# Nanobody edits against a transglycosylase SLT domain-containing protein

Target sequence, possibly a single domain of the protein: MPLARLLCLNWCRLAAALLLVASSVAAHAASGDCFEQAGTYQGVNPTVLRAIVWFESKGDAGAIHRNADGSVDIGQAQINSIHFGTLARYGVPRHALTDACVNVFVAAWLLKQKMVRHGNTWRAIGAYHSETPAHRDAYARSIQRVLMSWGELRADR

Starting nanobody, numbered sequentially like the target: EVQLQASGGGLVQPGGSLRLSCAASGIFRPFAYMSWYRQAPGKQREVVATISMSGSTKYQDSVEGRFTISRDMAKNTVYLQMNSLKPEDTAVYFCNARVIFDPDGNYWGQGTQVTVSS

Predicted complex (target, then binder):
Amino acid sequence: MPLARLLCLNWCRLAAALLLVASSVAAHAASGDCFEQAGTYQGVNPTVLRAIVWFESKGDAGAIHRNADGSVDIGQAQINSIHFGTLARYGVPRHALTDACVNVFVAAWLLKQKMVRHGNTWRAIGAYHSETPAHRDAYARSIQRVLMSWGELRADR
Amino acid sequence: EVQLQASGGGLVQPGGSLRLSCAASGIFRPFAYMSWYRQAPGKQREVVATISMSGSTKYQDSVEGRFTISRDMAKNTVYLQMNSLKPEDTAVYFCNARVIFDPDGNYWGQGTQVTVSS
Repeated sequence: MPLARLLCLNWCRLAAALLLVASSVAAHAASGDCFEQAGTYQGVNPTVLRAIVWFESKGDAGAIHRNADGSVDIGQAQINSIHFGTLARYGVPRHALTDACVNVFVAAWLLKQKMVRHGNTWRAIGAYHSETPAHRDAYARSIQRVLMSWGELRADR
Repeated sequence: EVQLQASGGGLVQPGGSLRLSCAASGIFRPFAYMSWYRQAPGKQREVVATISMSGSTKYQDSVEGRFTISRDMAKNTVYLQMNSLKPEDTAVYFCNARVIFDPDGNYWGQGTQVTVSS
């Protein structure tokens, strides 16, 4: 991922612009909002990140879930242990995943990988949970329902 | 590449206060944590305080209750408010940051001198 270093310069300027826009819009998303910053950093929709976190844990940064296959999901976005080796190499040890903001940055990073693979589509959002088509598509519908309940996605359009 | 610049040191009387700042320059990078370290003459460098990305803090026992670490995520800046300073706090203070999504993402700032003497 060395190309991400070169793209970060533009994101720093966008983050500064977002701070100015946030204060103009009277945004209830305060400057330093982890979802907005993580979404900006990875180029993914921060509202989708919020919906994933709500669906996975209702925002419980301390959530830990053991799966039937022996893997573990950690934090508010339920980051699976299959990623722990790569994350540690990238500066995110396992114990950091209970930090609410680190967890969201990791979720955005994983969602970005799925969007690279599947395009900016509901398939990519479902693939955050599972690449198995039935589970993938069910997860995407669950995220859609969360977004509709917030008024962020229109069911009749 | 991230560059860290520590500032705010100086000479202060015992019981006084100083506020250190550590600003990151360069490309914006998310920090998993930022820390202040200090090194007294002839001593090993030691961690003083650490703050996580979400704002959780840990302190060395000898400074807890006197020092407060804080951060401004939008400015990529960490602060160390040092109150009730003692001669034993005399040291060069260094900031450290651990950047996520960077295999080489452990960065150190240049030190700033803090001297506590009458």

All structures and outcomes here are computed by structure prediction, and none has been confirmed by experiment.

## Mutant 1

Is the nanobody predicted to bind better or worse after M53R?

Result: Worse. In CDR2, Met53 rests against the target's Cys101, Val102 and Phe105. Arginine keeps Cys101 and Phe105 and hydrogen-bonds to the target's Gln37, but loses Val102. Elsewhere, the binder's Tyr33 and Ser52 gain packing against target Pro93 and Asp99, respectively, while its Phe101 loses target Val106. The gains apparently cannot offset placing a charge on a nonpolar patch. The starting design remains the incumbent, the best so far.

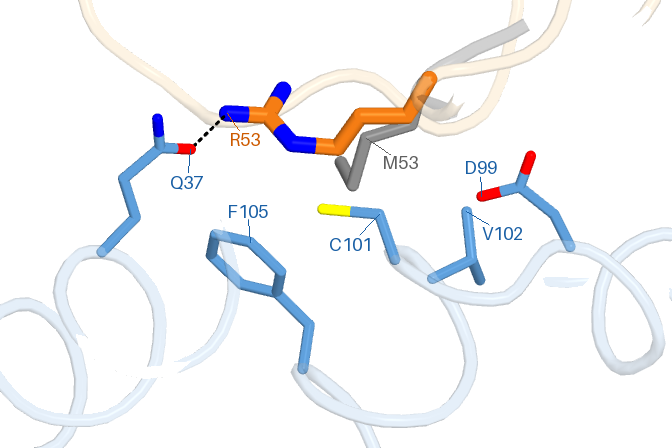
M53R beside the target's Gln37, Cys101, Val102 and Phe105, with the old side chain gray, the new one orange and target residues blue. Dashes in these pictures mark polar contacts in a single prediction; a bond that most other predictions lack is treated as absent in the text.

## Mutant 2

Does P30M disrupt the modelled association with the target?

Result: Yes, severely. Pro30 in CDR1 lies against the target's aromatic Tyr41 and Phe105, whereas the mutant cannot be placed on the target with confidence. Methionine is also nonpolar, so the missing quality may be proline's compact ring or its restraint on the loop backbone.

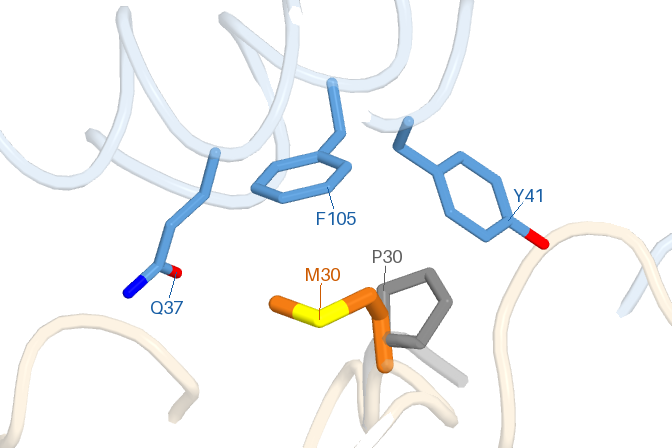
P30M with the target's Gln37, Tyr41 and Phe105.

## Mutant 3

Classify the predicted effect of S54K on binding as increased, decreased or unchanged.

Result: Greatly decreased. Ser54 in CDR2 hydrogen-bonds through both backbone and side chain to Asp99, in a target loop. Lysine might seem a natural partner for aspartate, yet no reliable binding arrangement emerges. The site probably depends on a small hydroxyl at close range, which a long, charged chain cannot imitate.

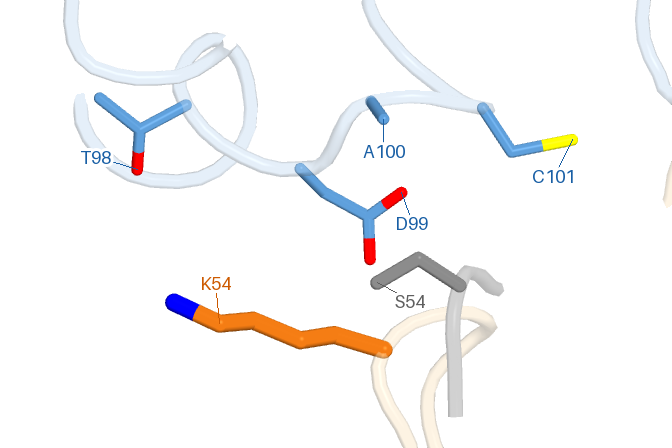
S54K with the target's Thr98, Asp99, Ala100 and Cys101.

## Mutant 4

Determine whether the mutant combining R98L, I100L and P103A is expected to retain, exceed or fall short of the incumbent's binding.

Result: It exceeds it. All three edits lie in CDR3. Leu100 keeps isoleucine's contacts with the target's Val92 and Phe105 and also reaches its Val102. Leu98 only grazes target Gly91, where arginine packs more closely, and Ala103 trades proline's packing on target Tyr90 for a faint touch on Arg89 and Tyr90. Fuller nonpolar packing at position 100 is a plausible explanation, but no edit is tested alone. The mutant becomes the incumbent, with all three carried forward.

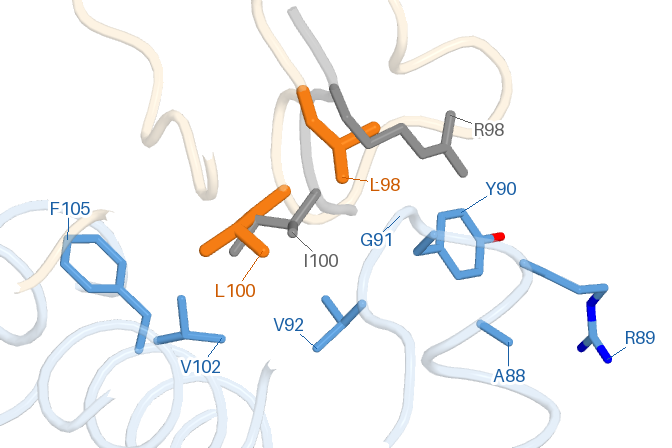
I100L and R98L with target residues including Tyr90, Gly91, Val92, Val102 and Phe105.

## Mutant 5

Would predicted binding be better or worse after V99A?

Result: Better. Valine and alanine at this CDR3 position both make only marginal contact with the target's Tyr90 and Gly91, so the contacts do not explain the gain. A smaller, unbranched residue may help the loop settle. V99A joins the incumbent.

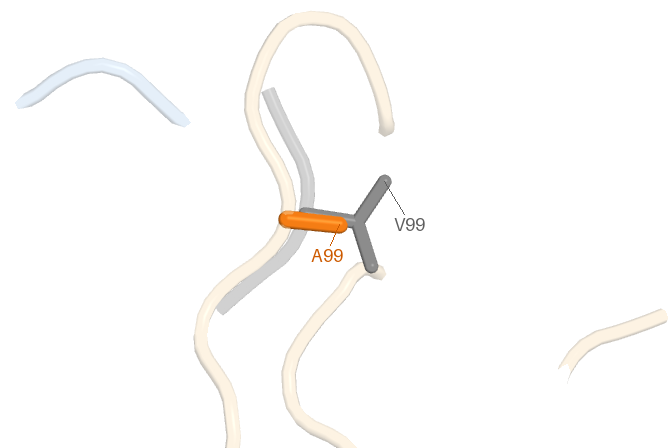
V99A, with no target residue close enough to be drawn.

## Mutant 6

Are P30N and S54N together predicted to disrupt association?

Result: Yes, badly. The edits replace the CDR1 proline on the target's Tyr41 and Phe105 and the CDR2 serine bonded to its Asp99, and the model finds no convincing complex. Asparagine is a polar substitute for proline's ring, and its hydrogen bonds need a different geometry from serine's. Either edit could be responsible.

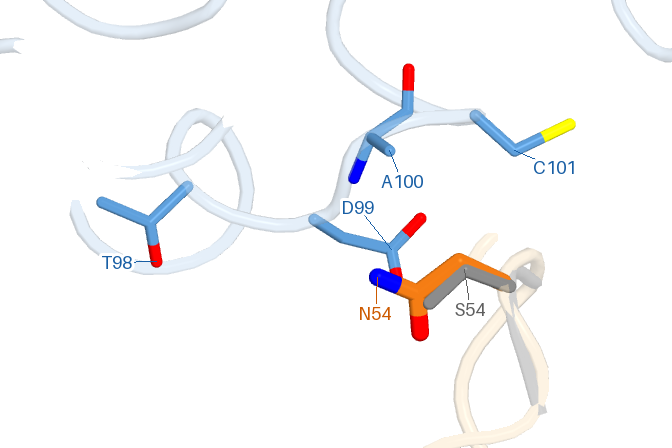
S54N, laid onto the earlier design's pose, with the target's Thr98, Asp99, Ala100 and Cys101.

## Mutant 7

Is computed binding increased, decreased or unchanged by P30V with S54R?

Result: Sharply decreased. The same contacts with the target's Tyr41, Phe105 and Asp99 are at stake, and the nanobody's placement again becomes uncertain. Valine is close to proline in size but lacks its backbone ring, while arginine, like lysine, is far longer than serine. The pairing leaves open whether valine alone would be tolerated.

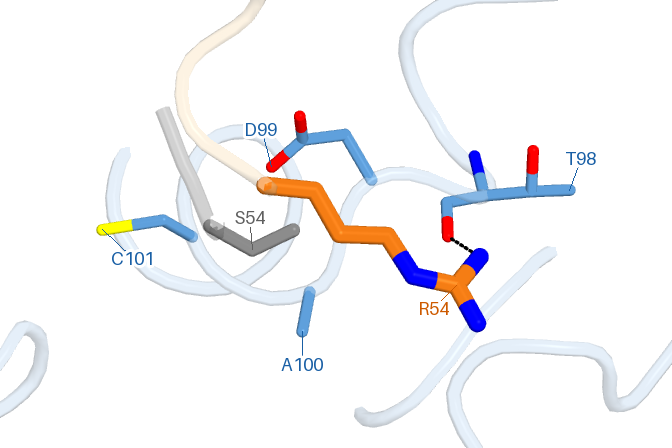
S54R with the target's Thr98, Asp99, Ala100 and Cys101.

## Mutant 8

Determine whether predicted binding with A32V and Y33F retains, exceeds or falls short of the incumbent's level.

Result: It falls far short. In CDR1, Val32 packs against the target's Val102, which alanine only brushes. Tyr33 rests on target Ala96 in the incumbent, but phenylalanine gives that up and just skims His95. Losing the hydroxyl or adding a branched neighbor may shift the fit, and the two effects cannot be separated. An added contact does not guarantee a better design.

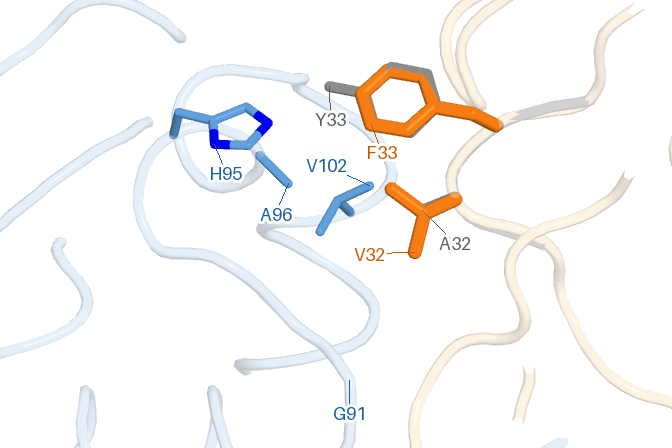
A32V and Y33F, with the old binder laid onto the new pose, beside the target's Gly91, His95, Ala96 and Val102.

## Mutant 9

Should the nanobody be expected to bind better or worse after L98F and A99I?

Result: Much worse. In the incumbent's CDR3, Leu98 lightly touches the target's Gly91 and Pro93, and Ala99 its Tyr90 and Gly91. With both enlarged, no dependable complex is predicted. Light contact need not mean spare room, and the bulk may distort CDR3. This fits the earlier gain from shrinking position 99, though Phe98 could equally be the cause.

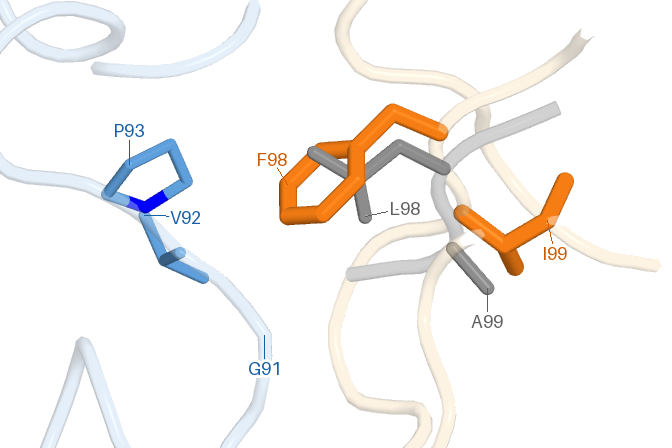
L98F and A99I with the target's Gly91, Val92 and Pro93.

## Mutant 10

Does M53F disrupt association in the model?

Result: Yes, strongly. Met53 fits against the target's helical Cys101, Val102 and Phe105, but phenylalanine leaves the binding arrangement unresolved. It fares worse against its incumbent than arginine does, despite being nonpolar. This suggests that shape matters here: a slender, flexible chain can follow a surface that a rigid ring cannot.

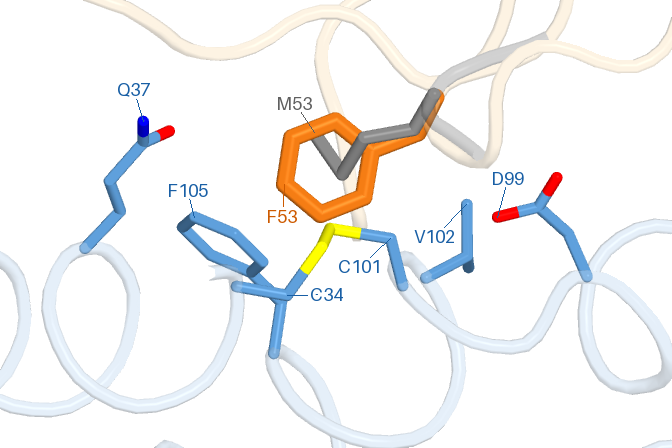
M53F, laid onto the earlier design's pose, with target residues including Cys101, Val102 and Phe105.

## Mutant 11

Classify the expected effect of A32L on binding as increased, decreased or unchanged.

Result: Essentially unchanged. Where Ala32 in CDR1 brushes the target's Val102, leucine packs against its Pro93, and the binder's Tyr33 loses target Ala96. One contact may simply compensate for the other. Neither extra bulk at position 32 nor loss of the Ala96 contact is necessarily costly, so neither readily explains mutant 8. The incumbent keeps Ala32.

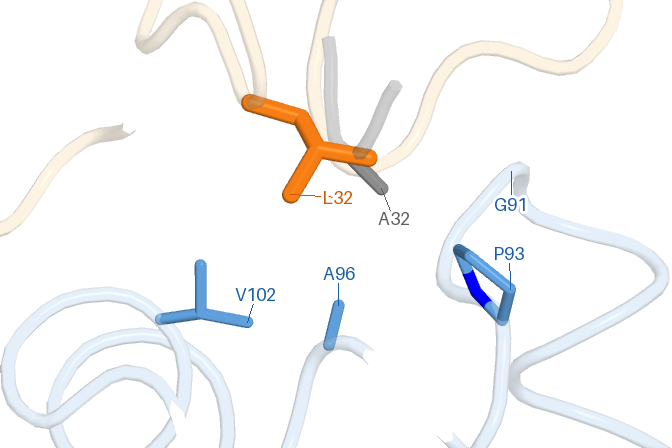
A32L with the target's Gly91, Pro93, Ala96 and Val102.

## Mutant 12

Determine whether the S52D mutant is predicted to retain, exceed or fall short of the incumbent's binding.

Result: It falls short by a wide margin. Ser52 in CDR2 hydrogen-bonds to the target's Asp99, and the mutant has no trustworthy position on the target. Aspartate removes a hydrogen-bond donor and would bring two negative charges together, a likely reason for the loss.

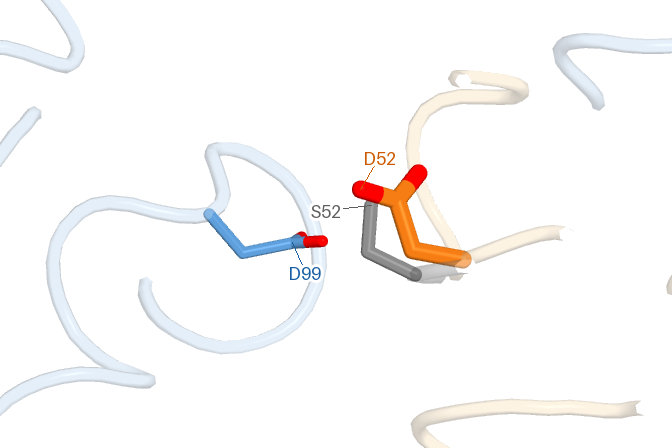
S52D with the target's Asp99.

## Mutant 13

Would modelled binding be better or worse after S54T?

Result: Far worse. Threonine keeps the hydroxyl that Ser54 offers the target's Asp99, yet the model cannot settle on a complex. Its added methyl may crowd the site or alter the CDR2 backbone. Together with the lysine, asparagine and arginine mutants, this suggests very little tolerance for anything larger than serine.

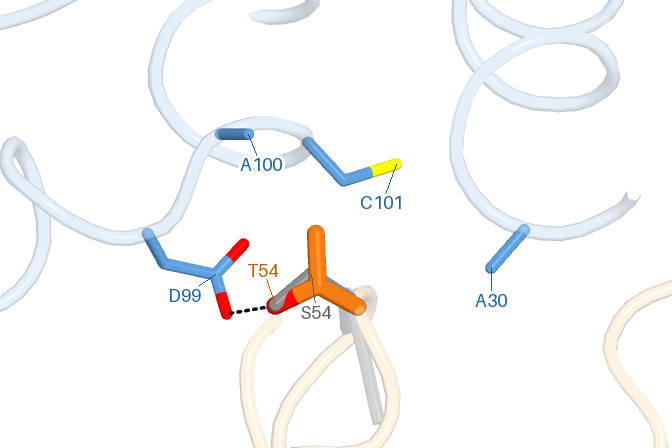
S54T with the target's Ala30, Asp99, Ala100 and Cys101.

## Mutant 14

Is association predicted to be disrupted by Y33H together with M53L?

Result: Yes, heavily. The incumbent has Tyr33 of CDR1 on the target's Ala96 and Met53 of CDR2 on its Cys101, Val102 and Phe105, whereas the mutant's contacts cannot be assigned reliably. Histidine is smaller than tyrosine, and leucine is shorter than methionine and branched. Either could spoil the fit.

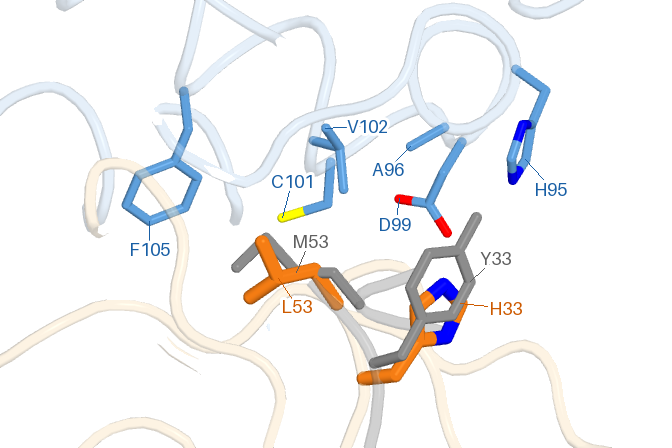
M53L and Y33H with target residues including Ala96, Cys101, Val102 and Phe105.

## Mutant 15

Classify the computed effect of F28W with D102V on binding as increased, decreased or unchanged.

Result: Increased. In CDR1, Trp28 keeps phenylalanine's contact with the target's Tyr41 and extends to its Phe105. In CDR3, the binder's Val102 makes the same backbone-to-backbone hydrogen bond with target Tyr90 as aspartate does. Broader aromatic packing may help, as may removing a charge near a nonpolar surface, but neither edit is isolated. Both join the incumbent.

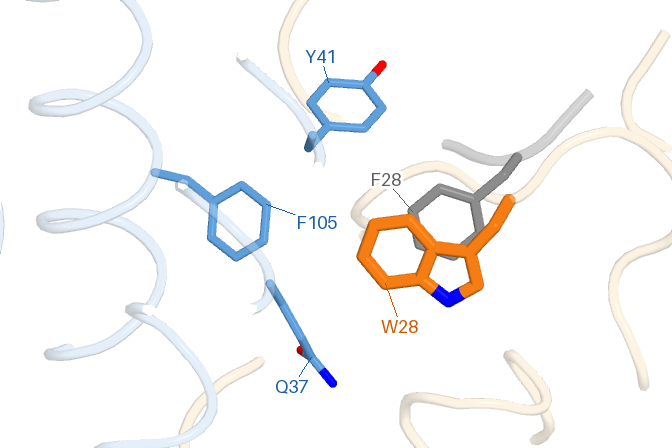
F28W with the target's Gln37, Tyr41 and Phe105.

## The best design

Mutant 15 is the best overall, carrying F28W, R98L, V99A, I100L, D102V and P103A. Its interface is modelled with confidence, and its predicted binding is far better than that of the starting nanobody.

Final sequence: EVQLQASGGGLVQPGGSLRLSCAASGIWRPFAYMSWYRQAPGKQREVVATISMSGSTKYQDSVEGRFTISRDMAKNTVYLQMNSLKPEDTAVYFCNALALFVADGNYWGQGTQVTVSS

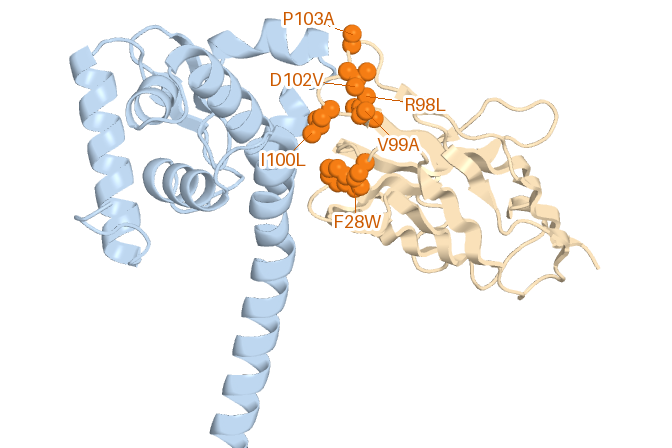
The whole final complex, with the target pale blue, the binder pale orange and side chains that differ from the start as orange spheres.

## What this target wants from a binder

The predictions favor well-fitted nonpolar side chains around the target's Phe105, which meets the binder's Trp28, Pro30, Met53, Leu100 and Phe101. On the Tyr41 side, they favor a large aromatic at binder position 28 and proline at 30. Flexible methionine is preferred at 53, and the framework's Met73 adds contact with target Gln37.

In CDR3, Leu100 and Phe101 cover target Val92, with Phe101 also reaching Val106 and Trp109, while the backbone at positions 101 and 102 hydrogen-bonds to target Tyr90. Alanine is favored at 99. Leu98, Leu100, Val102, Ala103 and Trp28 are supported only as parts of combined edits.

At the target's Asp99, the predictions favor small hydroxyl donors, the binder's Ser52 and Ser54. They argue against a negative charge at 52, a larger residue at 54, arginine or phenylalanine at 53, replacing Pro30, and enlarging 98 and 99 together. Position 32 tolerates leucine without gain, and Tyr33 is the cautious choice, although its replacements are tested only alongside other edits.